# A nanobody against a Spartinivicinus DUF5329 family protein

Target, a DUF5329 family protein from Spartinivicinus: MDSMINRWVLLVASMFVLVSPTQASEQFANEVRYLKQQVKDTHCRFLYNGKQYQPAAMLDYIERKQTVFKDDISNAEEFIVLTASRSAKTGQPLKIQCPGKPAMKTKGWLLDKLQTYRLMSQSVAN

Starting nanobody, numbered sequentially along its chain: EVQLVESGGGVVQPGGSLRLSCVASRIIPNLFGMAWYRQTPGNQRDWLATITKSGRTSYADSVKGRFTVSRDNAKNTVYLQMNSLRPEDTALYYCRDFGNDYWGQGTLVTVSS

Here is the predicted structure of the unmutated complex.
Amino acid sequence: MDSMINRWVLLVASMFVLVSPTQASEQFANEVRYLKQQVKDTHCRFLYNGKQYQPAAMLDYIERKQTVFKDDISNAEEFIVLTASRSAKTGQPLKIQCPGKPAMKTKGWLLDKLQTYRLMSQSVAN
Amino acid sequence: EVQLVESGGGVVQPGGSLRLSCVASRIIPNLFGMAWYRQTPGNQRDWLATITKSGRTSYADSVKGRFTVSRDNAKNTVYLQMNSLRPEDTALYYCRDFGNDYWGQGTLVTVSS
């Protein structure tokens, strides 16, 4: 009698440990992968430190900063801010310039991509 | 509006020391980390030192070994300890949170005999 009640209580308590860090970890990894892919695949150029850079060079820059800040990045917004938003040397914003358009801040460009990804991911999951 | 407030600047002789403070108002929490910069007239701001959310630090070569950045999370304050000051350290000093585009007024450091 009492052992069956205790087994049921244990099952309910086990179900209350539901929020899996692996799901949050997978979402973060997928978002970073998507953001890096947007940088890799763009036709735009990146402007920082008074120079213009190709997507491959910007991706290398992002990956180096990701290593430097690995202990401070736990979500995609932190990834964007810490790896792709400002020149470490001057504090000036990193910019992206697409053909035929004025330059804009890389931070804003990546945040827009992140929002698009999240909306697409929610739509697929439903 | 939200402000970063730098303080602790002043006049000091070569070889002297100063400690600068950077306090974020309650409106701009220190979410990402802070960096120190300095600026002389007619020049861009130069990066000096960084302290991250996790407490990791890095320094420009020009100040490494002389300057130390630290933080007091309870006071939402970042410090720059400046030792062995030289005349070329004379500048307006600024702090900035990584997540914000705001600059404060800065604090003036003058190193002269």
């Amino acid at each position: 009698m009492d052992s069956m009640i205790n087994r049921w209580v244990l099952l309910v308590a086990s179900m209350f440990v539901l929020v899996s860090p692996t799901q949050a970890s997978e979402q973060f990894a997928n978002e970073v992968r998507y953001l890096k892919q947007q940088v890799k695949d763009t036709h735009c150029r990146f402007l920082y430190n008074g120079k213009q850079y190709q997507p491959a060079a910007m991706l290398d820059y992002i990956e180096r900063k990701q290593t430097v800040f690995k202990d401070d990045i736990s979500n995609a917004e932190e990834f964007i801010v810490l790896t792709a938003s400002r020149s470490a040397k001057t504090g000036q914003p990193l910019k992206i310039q697409c053909p035929g358009k004025p330059a804009m801040k890389t931070k804003g460009w990546l945040l827009d991509k992140l929002q698009t990804y999240r909306l697409m991911s929610q739509s697929v999951a439903n | 509006e939200v402000q970063l407030v730098e303080s602790g600047g002043g006049v000091v002789q070569p070889g002297g020391s100063l400690r600068l403070s950077c306090v974020a108002s309650r409106i701009i929490p220190n979410l990402f980390g802070m960096a120190w910069y300095r600026q002389t007239p007619g020049n861009q701001r130069d990066w000096l030192a960084t302290i991250t959310k996790s407490g990791r630090t890095s320094y420009a070569d020009s100040v490494k070994g002389r300057f130390t950045v630290s933080r007091d999370n309870a006071k939402n304050t970042v410090y720059l300890q400046m030792n062995s000051l030289r005349p070329e350290d004379t500048a307006l000093y600024y702090c900035r949170d990584f997540g914000n585009d705001y600059w404060g007024q800065g604090t003036l450091v003058t190193v002269s005999s």

All structures and effects described here were computed, and none was measured by experiment.

## The CDR loops and the target's helices

In the first trial, S54H+D101S was predicted to hurt binding severely. Binder S54 had hydrogen-bonded to target D72, while binder D101 formed salt bridges with target R86 and K105. The variant could not be placed reliably on the target. Either mutation could have been responsible, and the starting design remained the current lead.

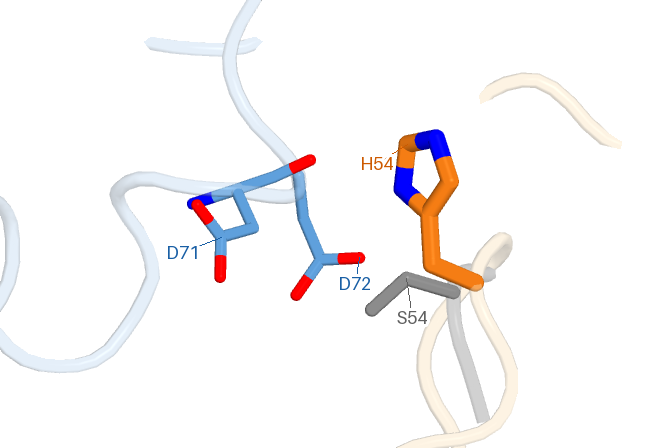
S54H beside target D71 and D72, with the old side chain in gray, the new one in orange and target residues in blue. Throughout, dashed lines are the polar contacts of just the one model drawn; the text counts only contacts that most of the models share.

When G33Y was modeled, the complex was greatly stabilized. This CDR1 glycine had made no lasting contact, whereas tyrosine rested against L82 on a target helix. The binder shifted, bringing its F32 against L82 too, although its R56 lost a salt bridge to target D72. Covering the hydrophobic leucine probably outweighed that loss. G33Y became the current lead.

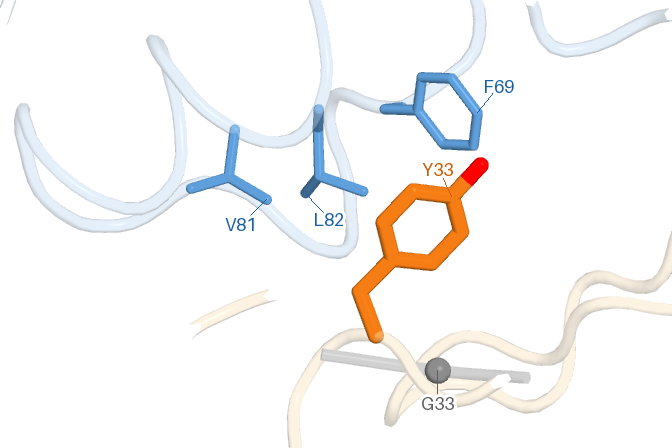
G33Y with target F69, V81 and L82.

Against the current lead, R56N+G99Y was predicted to bind equivalently. In CDR2, asparagine kept the arginine's contact with target F69 but lost its packing and backbone hydrogen bond at target V68. In CDR3, tyrosine added contact with target V81. A loss and a gain may have canceled, and neither mutation was kept.

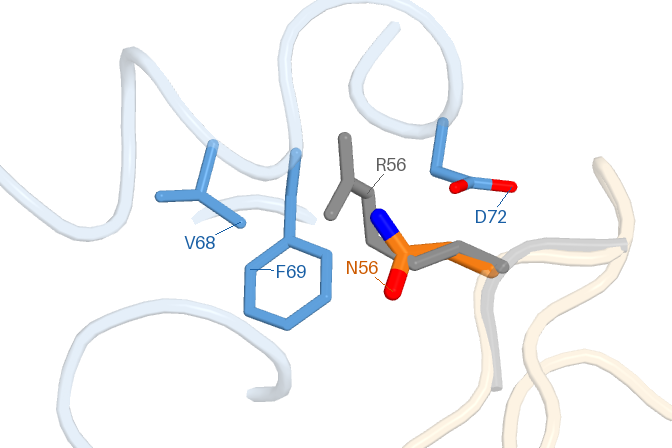
R56N with target V68, F69 and D72.

The predicted verdict on R96I was much weaker binding. Binder R96, in CDR3, lay near the positive charges of target R86 and K105, so removing it might have been expected to help. Yet isoleucine only grazed R86, and framework W47 lost contact with target T90 and G91. The arginine may have supported the binding arrangement despite its charge, and it was retained.

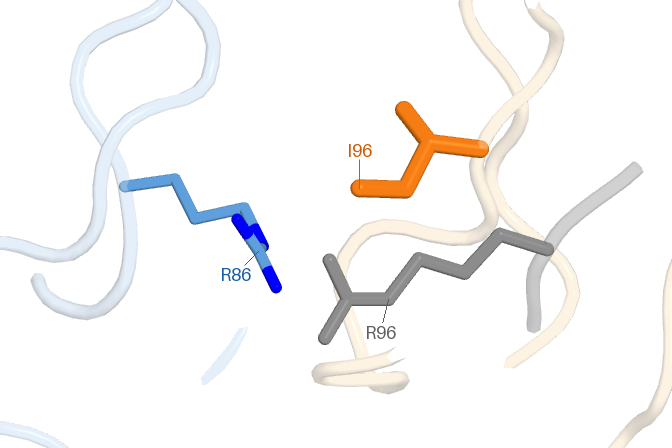
R96I beside target R86.

## The surface around target V81 and L82

F32L+Y33M appeared to hurt predicted binding and was discarded. Leucine preserved the contacts of binder F32 with target E78, V81 and L82, while methionine kept L82 and added target F69. Elsewhere, binder F98 lost its backbone hydrogen bond to target K107. Giving up both aromatic rings may have loosened the fit, but the mutations' separate effects were unresolved.

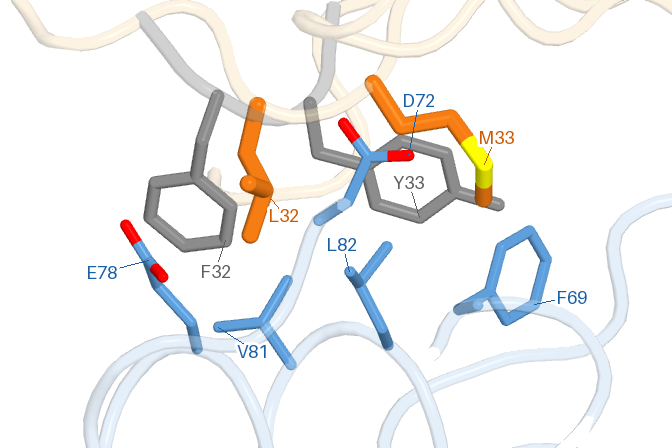
F32L+Y33M with target F69, D72, E78, V81 and L82.

Modeling T52R+F98L destabilized the complex, so the current lead stood. Arginine replaced the hydrogen bond from binder T52 to target D72 with a salt bridge and also bonded to the target's V68 backbone. Leucine at binder position 98 touched target A88 but gave up R86 and K107, and binder W47 lost contact with target T90 and G91. The new polar contacts evidently did not compensate for the rest.

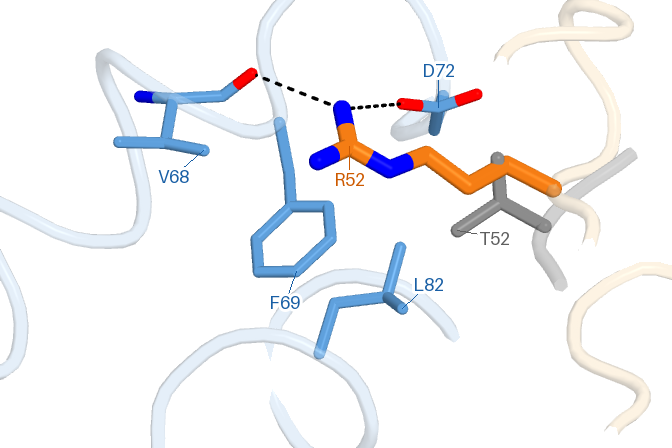
T52R with target V68, F69, D72 and L82.

F98I matched the current lead in predicted binding and was not adopted. Like phenylalanine, isoleucine lay against target R86 and made a backbone hydrogen bond to target K107. These contacts apparently did not require an aromatic ring.

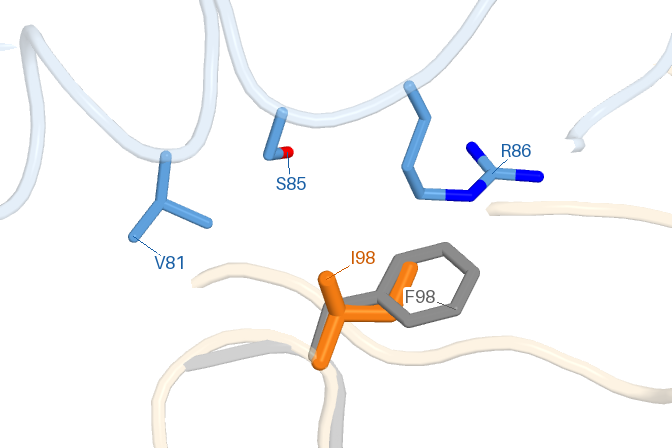
F98I with target V81, S85 and R86.

With F32Y+S58T, predicted binding held steady. Tyrosine kept target E78 and V81 but lost L82, and its hydroxyl found no hydrogen-bond partner on the target. Binder S58, in CDR2, had only brushed target A88, and threonine made no persistent contact, suggesting a peripheral position. Neither mutation was carried forward.

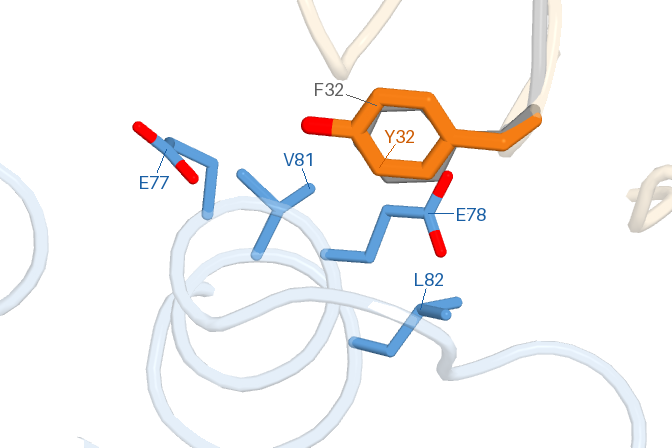
F32Y with target E77, E78, V81 and L82.

## The target loop from R86 to G91 and its neighbors

R56W+F98M was predicted to help binding and became the current lead. Tryptophan gave up the arginine's hydrogen bond to the target's V68 backbone but spanned target V68, F69 and A88, a nonpolar surface suited to a broad ring. M98 made a backbone hydrogen bond to target R86 in place of K107, and lay along R86, A88 and G91. Binder Y33 and Y37 also gained hydrogen bonds to the target backbone at A88 and T90, respectively. A closer fit to this loop probably helped, though neither mutation could be credited alone.

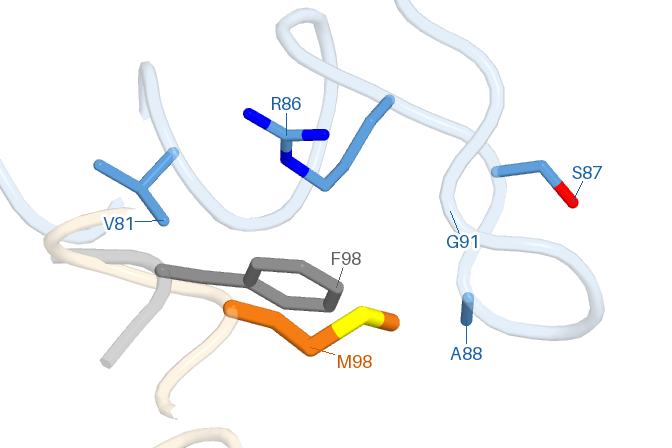
F98M with target V81, R86, S87, A88 and G91.

When Y33R was modeled, the complex was sharply destabilized, and no dependable binding orientation emerged. Binder Y33 had covered target V81, L82 and A88. A positive charge was probably ill suited to that hydrophobic patch, especially with target R86 nearby. The mutation was dropped.

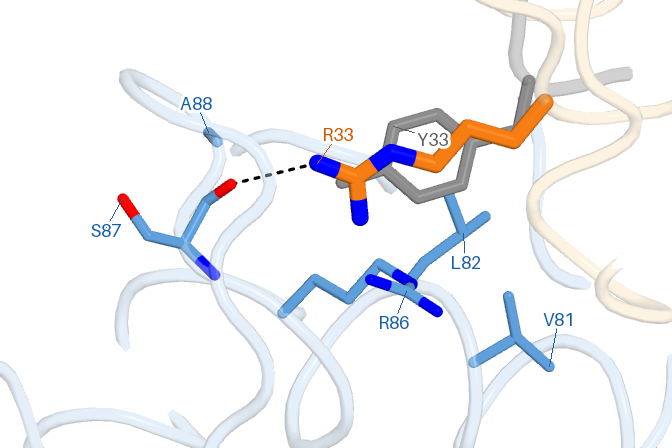
Y33R with target V81, L82, R86, S87 and A88.

Compared with the current lead, F32M was computed to bind about equally and was not kept. Methionine maintained contact with target E78 and V81 but lost L82, much as tyrosine had. Binder position 32 seemed to tolerate different large, uncharged side chains.

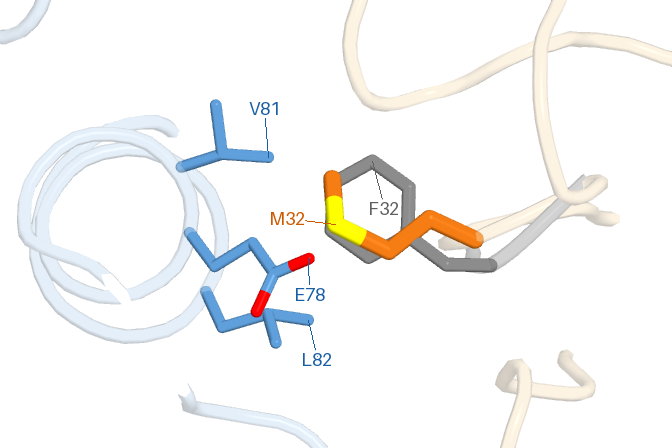
F32M with target E78, V81 and L82.

For Y33F+G99T, predicted binding improved, making this variant the current lead. Phenylalanine lost the tyrosine's hydrogen bond to the target's A88 backbone but kept target V81, L82 and A88 and added R86. Threonine preserved the glycine's backbone hydrogen bond to target K107 and reached V81. Added packing may explain the gain, although G99Y had also reached V81 without a net benefit when paired with R56N.

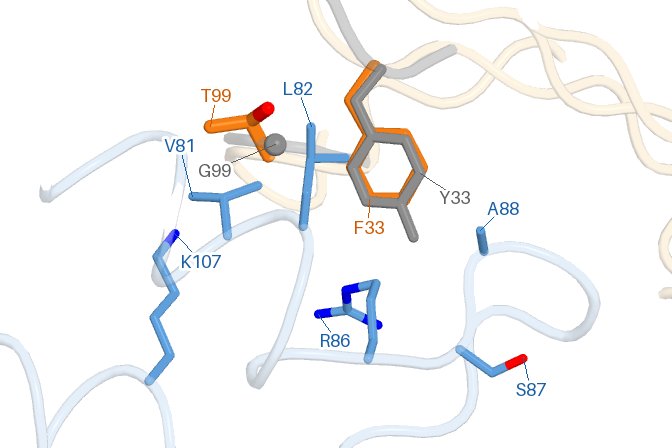
Y33F+G99T with target V81, L82, R86, S87, A88 and K107.

## The charged residues around the hydrophobic patch

T52S was predicted to hurt binding greatly and was rejected. Serine still hydrogen-bonded to target D72, but lacked the threonine's packing against target F69 and D72. Binder F32 also lost contact with target D72, V81 and L82. Removing a single methyl group thus seemed to disturb the seating of the neighboring loop.

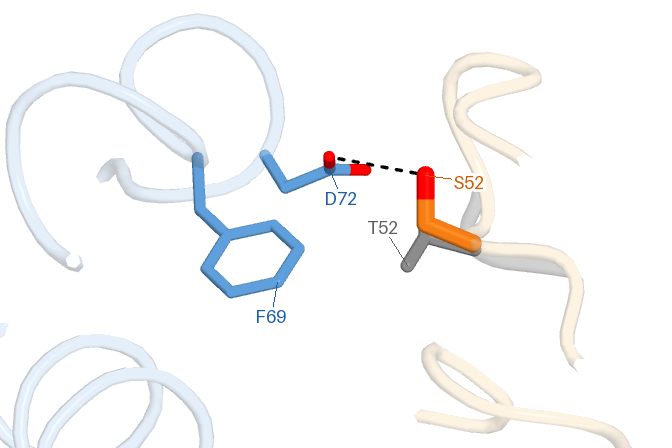
T52S with target F69 and D72.

In the model, K53T+R96Q strongly destabilized the complex, so neither mutation was kept. Binder K53 had made a backbone hydrogen bond to target D72, and binder R96 still sat near target R86. No credible placement was found for the variant. The result echoed R96I, although K53T could also have contributed.

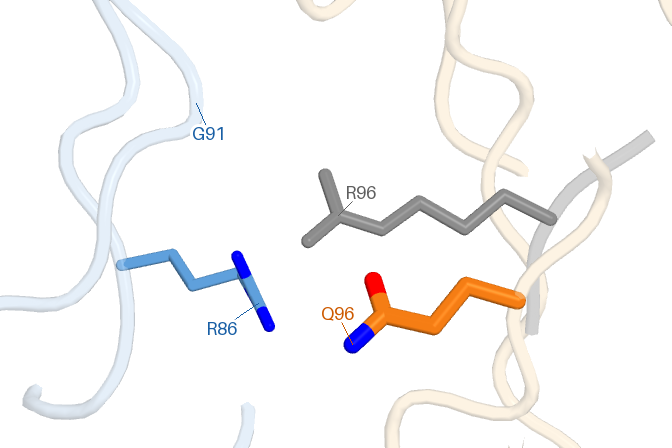
R96Q with target R86 and G91.

Relative to the current lead, F32D+D101F was predicted to bind far more weakly and was discarded. It had no reliable docked structure. The first mutation put a negative charge at a position that had touched target V81, L82 and the acidic D72 and E78. The second removed the salt bridge to target R86. Either could plausibly have disrupted the interface.

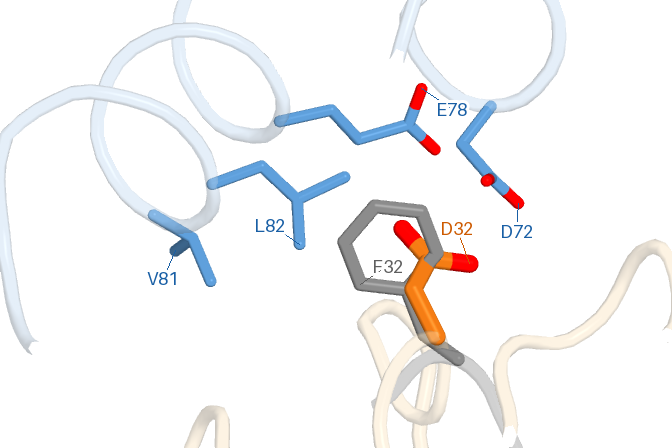
F32D with target D72, E78, V81 and L82, with the variant superimposed on the earlier design's pose.

With T50I+D101E, predicted binding worsened greatly, leaving the current lead unchanged. Glutamate kept the salt bridge to target R86 and added one to K105. However, isoleucine lost the hydrogen bond from binder T50, in CDR2, to the target's A88 backbone. Binder F33 also lost target R86 and A88, and binder Y37 lost its bond to target T90. A looser hold on the loop probably mattered more than the extra salt bridge, though the mutations were not tested separately.

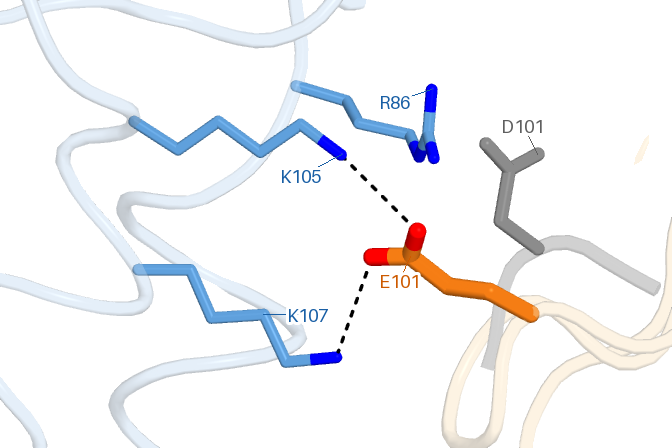
D101E with target R86, K105 and K107.

## What the target favored

The best design carried G33F+R56W+F98M+G99T relative to the start. It was predicted to bind far better, with a confidently modeled interface.

Final nanobody: EVQLVESGGGVVQPGGSLRLSCVASRIIPNLFFMAWYRQTPGNQRDWLATITKSGWTSYADSVKGRFTVSRDNAKNTVYLQMNSLRPEDTALYYCRDMTNDYWGQGTLVTVSS

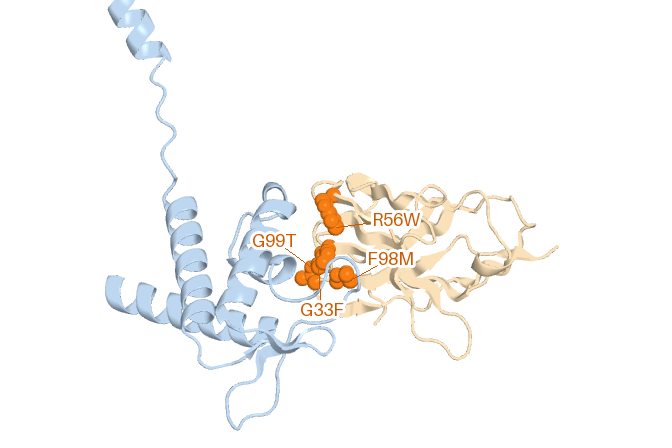
The final complex, with the target in pale blue, the binder in pale orange and side chains that differ from the start as orange spheres.

The predictions favored hydrophobic coverage of target V81, L82 and A88, with an aromatic ring at binder position 33 and a large, uncharged residue at 32. Binder W56 over target V68 and F69 was favored together with M98 along the target loop, and T99 together with F33.

Around this patch, the favored designs kept their polar contacts. Binder T52, which supplied both a hydroxyl and packing, joined K53 and S54 in engaging target D72. Binder Y37, W47 and T50 hydrogen-bonded to the target loop's backbone, and binder D101 paired with target R86. Every variant that replaced D101 fared much worse, though each carried a second mutation.

The predictions argued against arginine at binder position 33, trimming T52 to serine, and replacing R96 merely to relieve an apparent charge repulsion. Less directly, they disfavored an acid at binder position 32 and any new salt bridge that came at the expense of the fit against the target loop.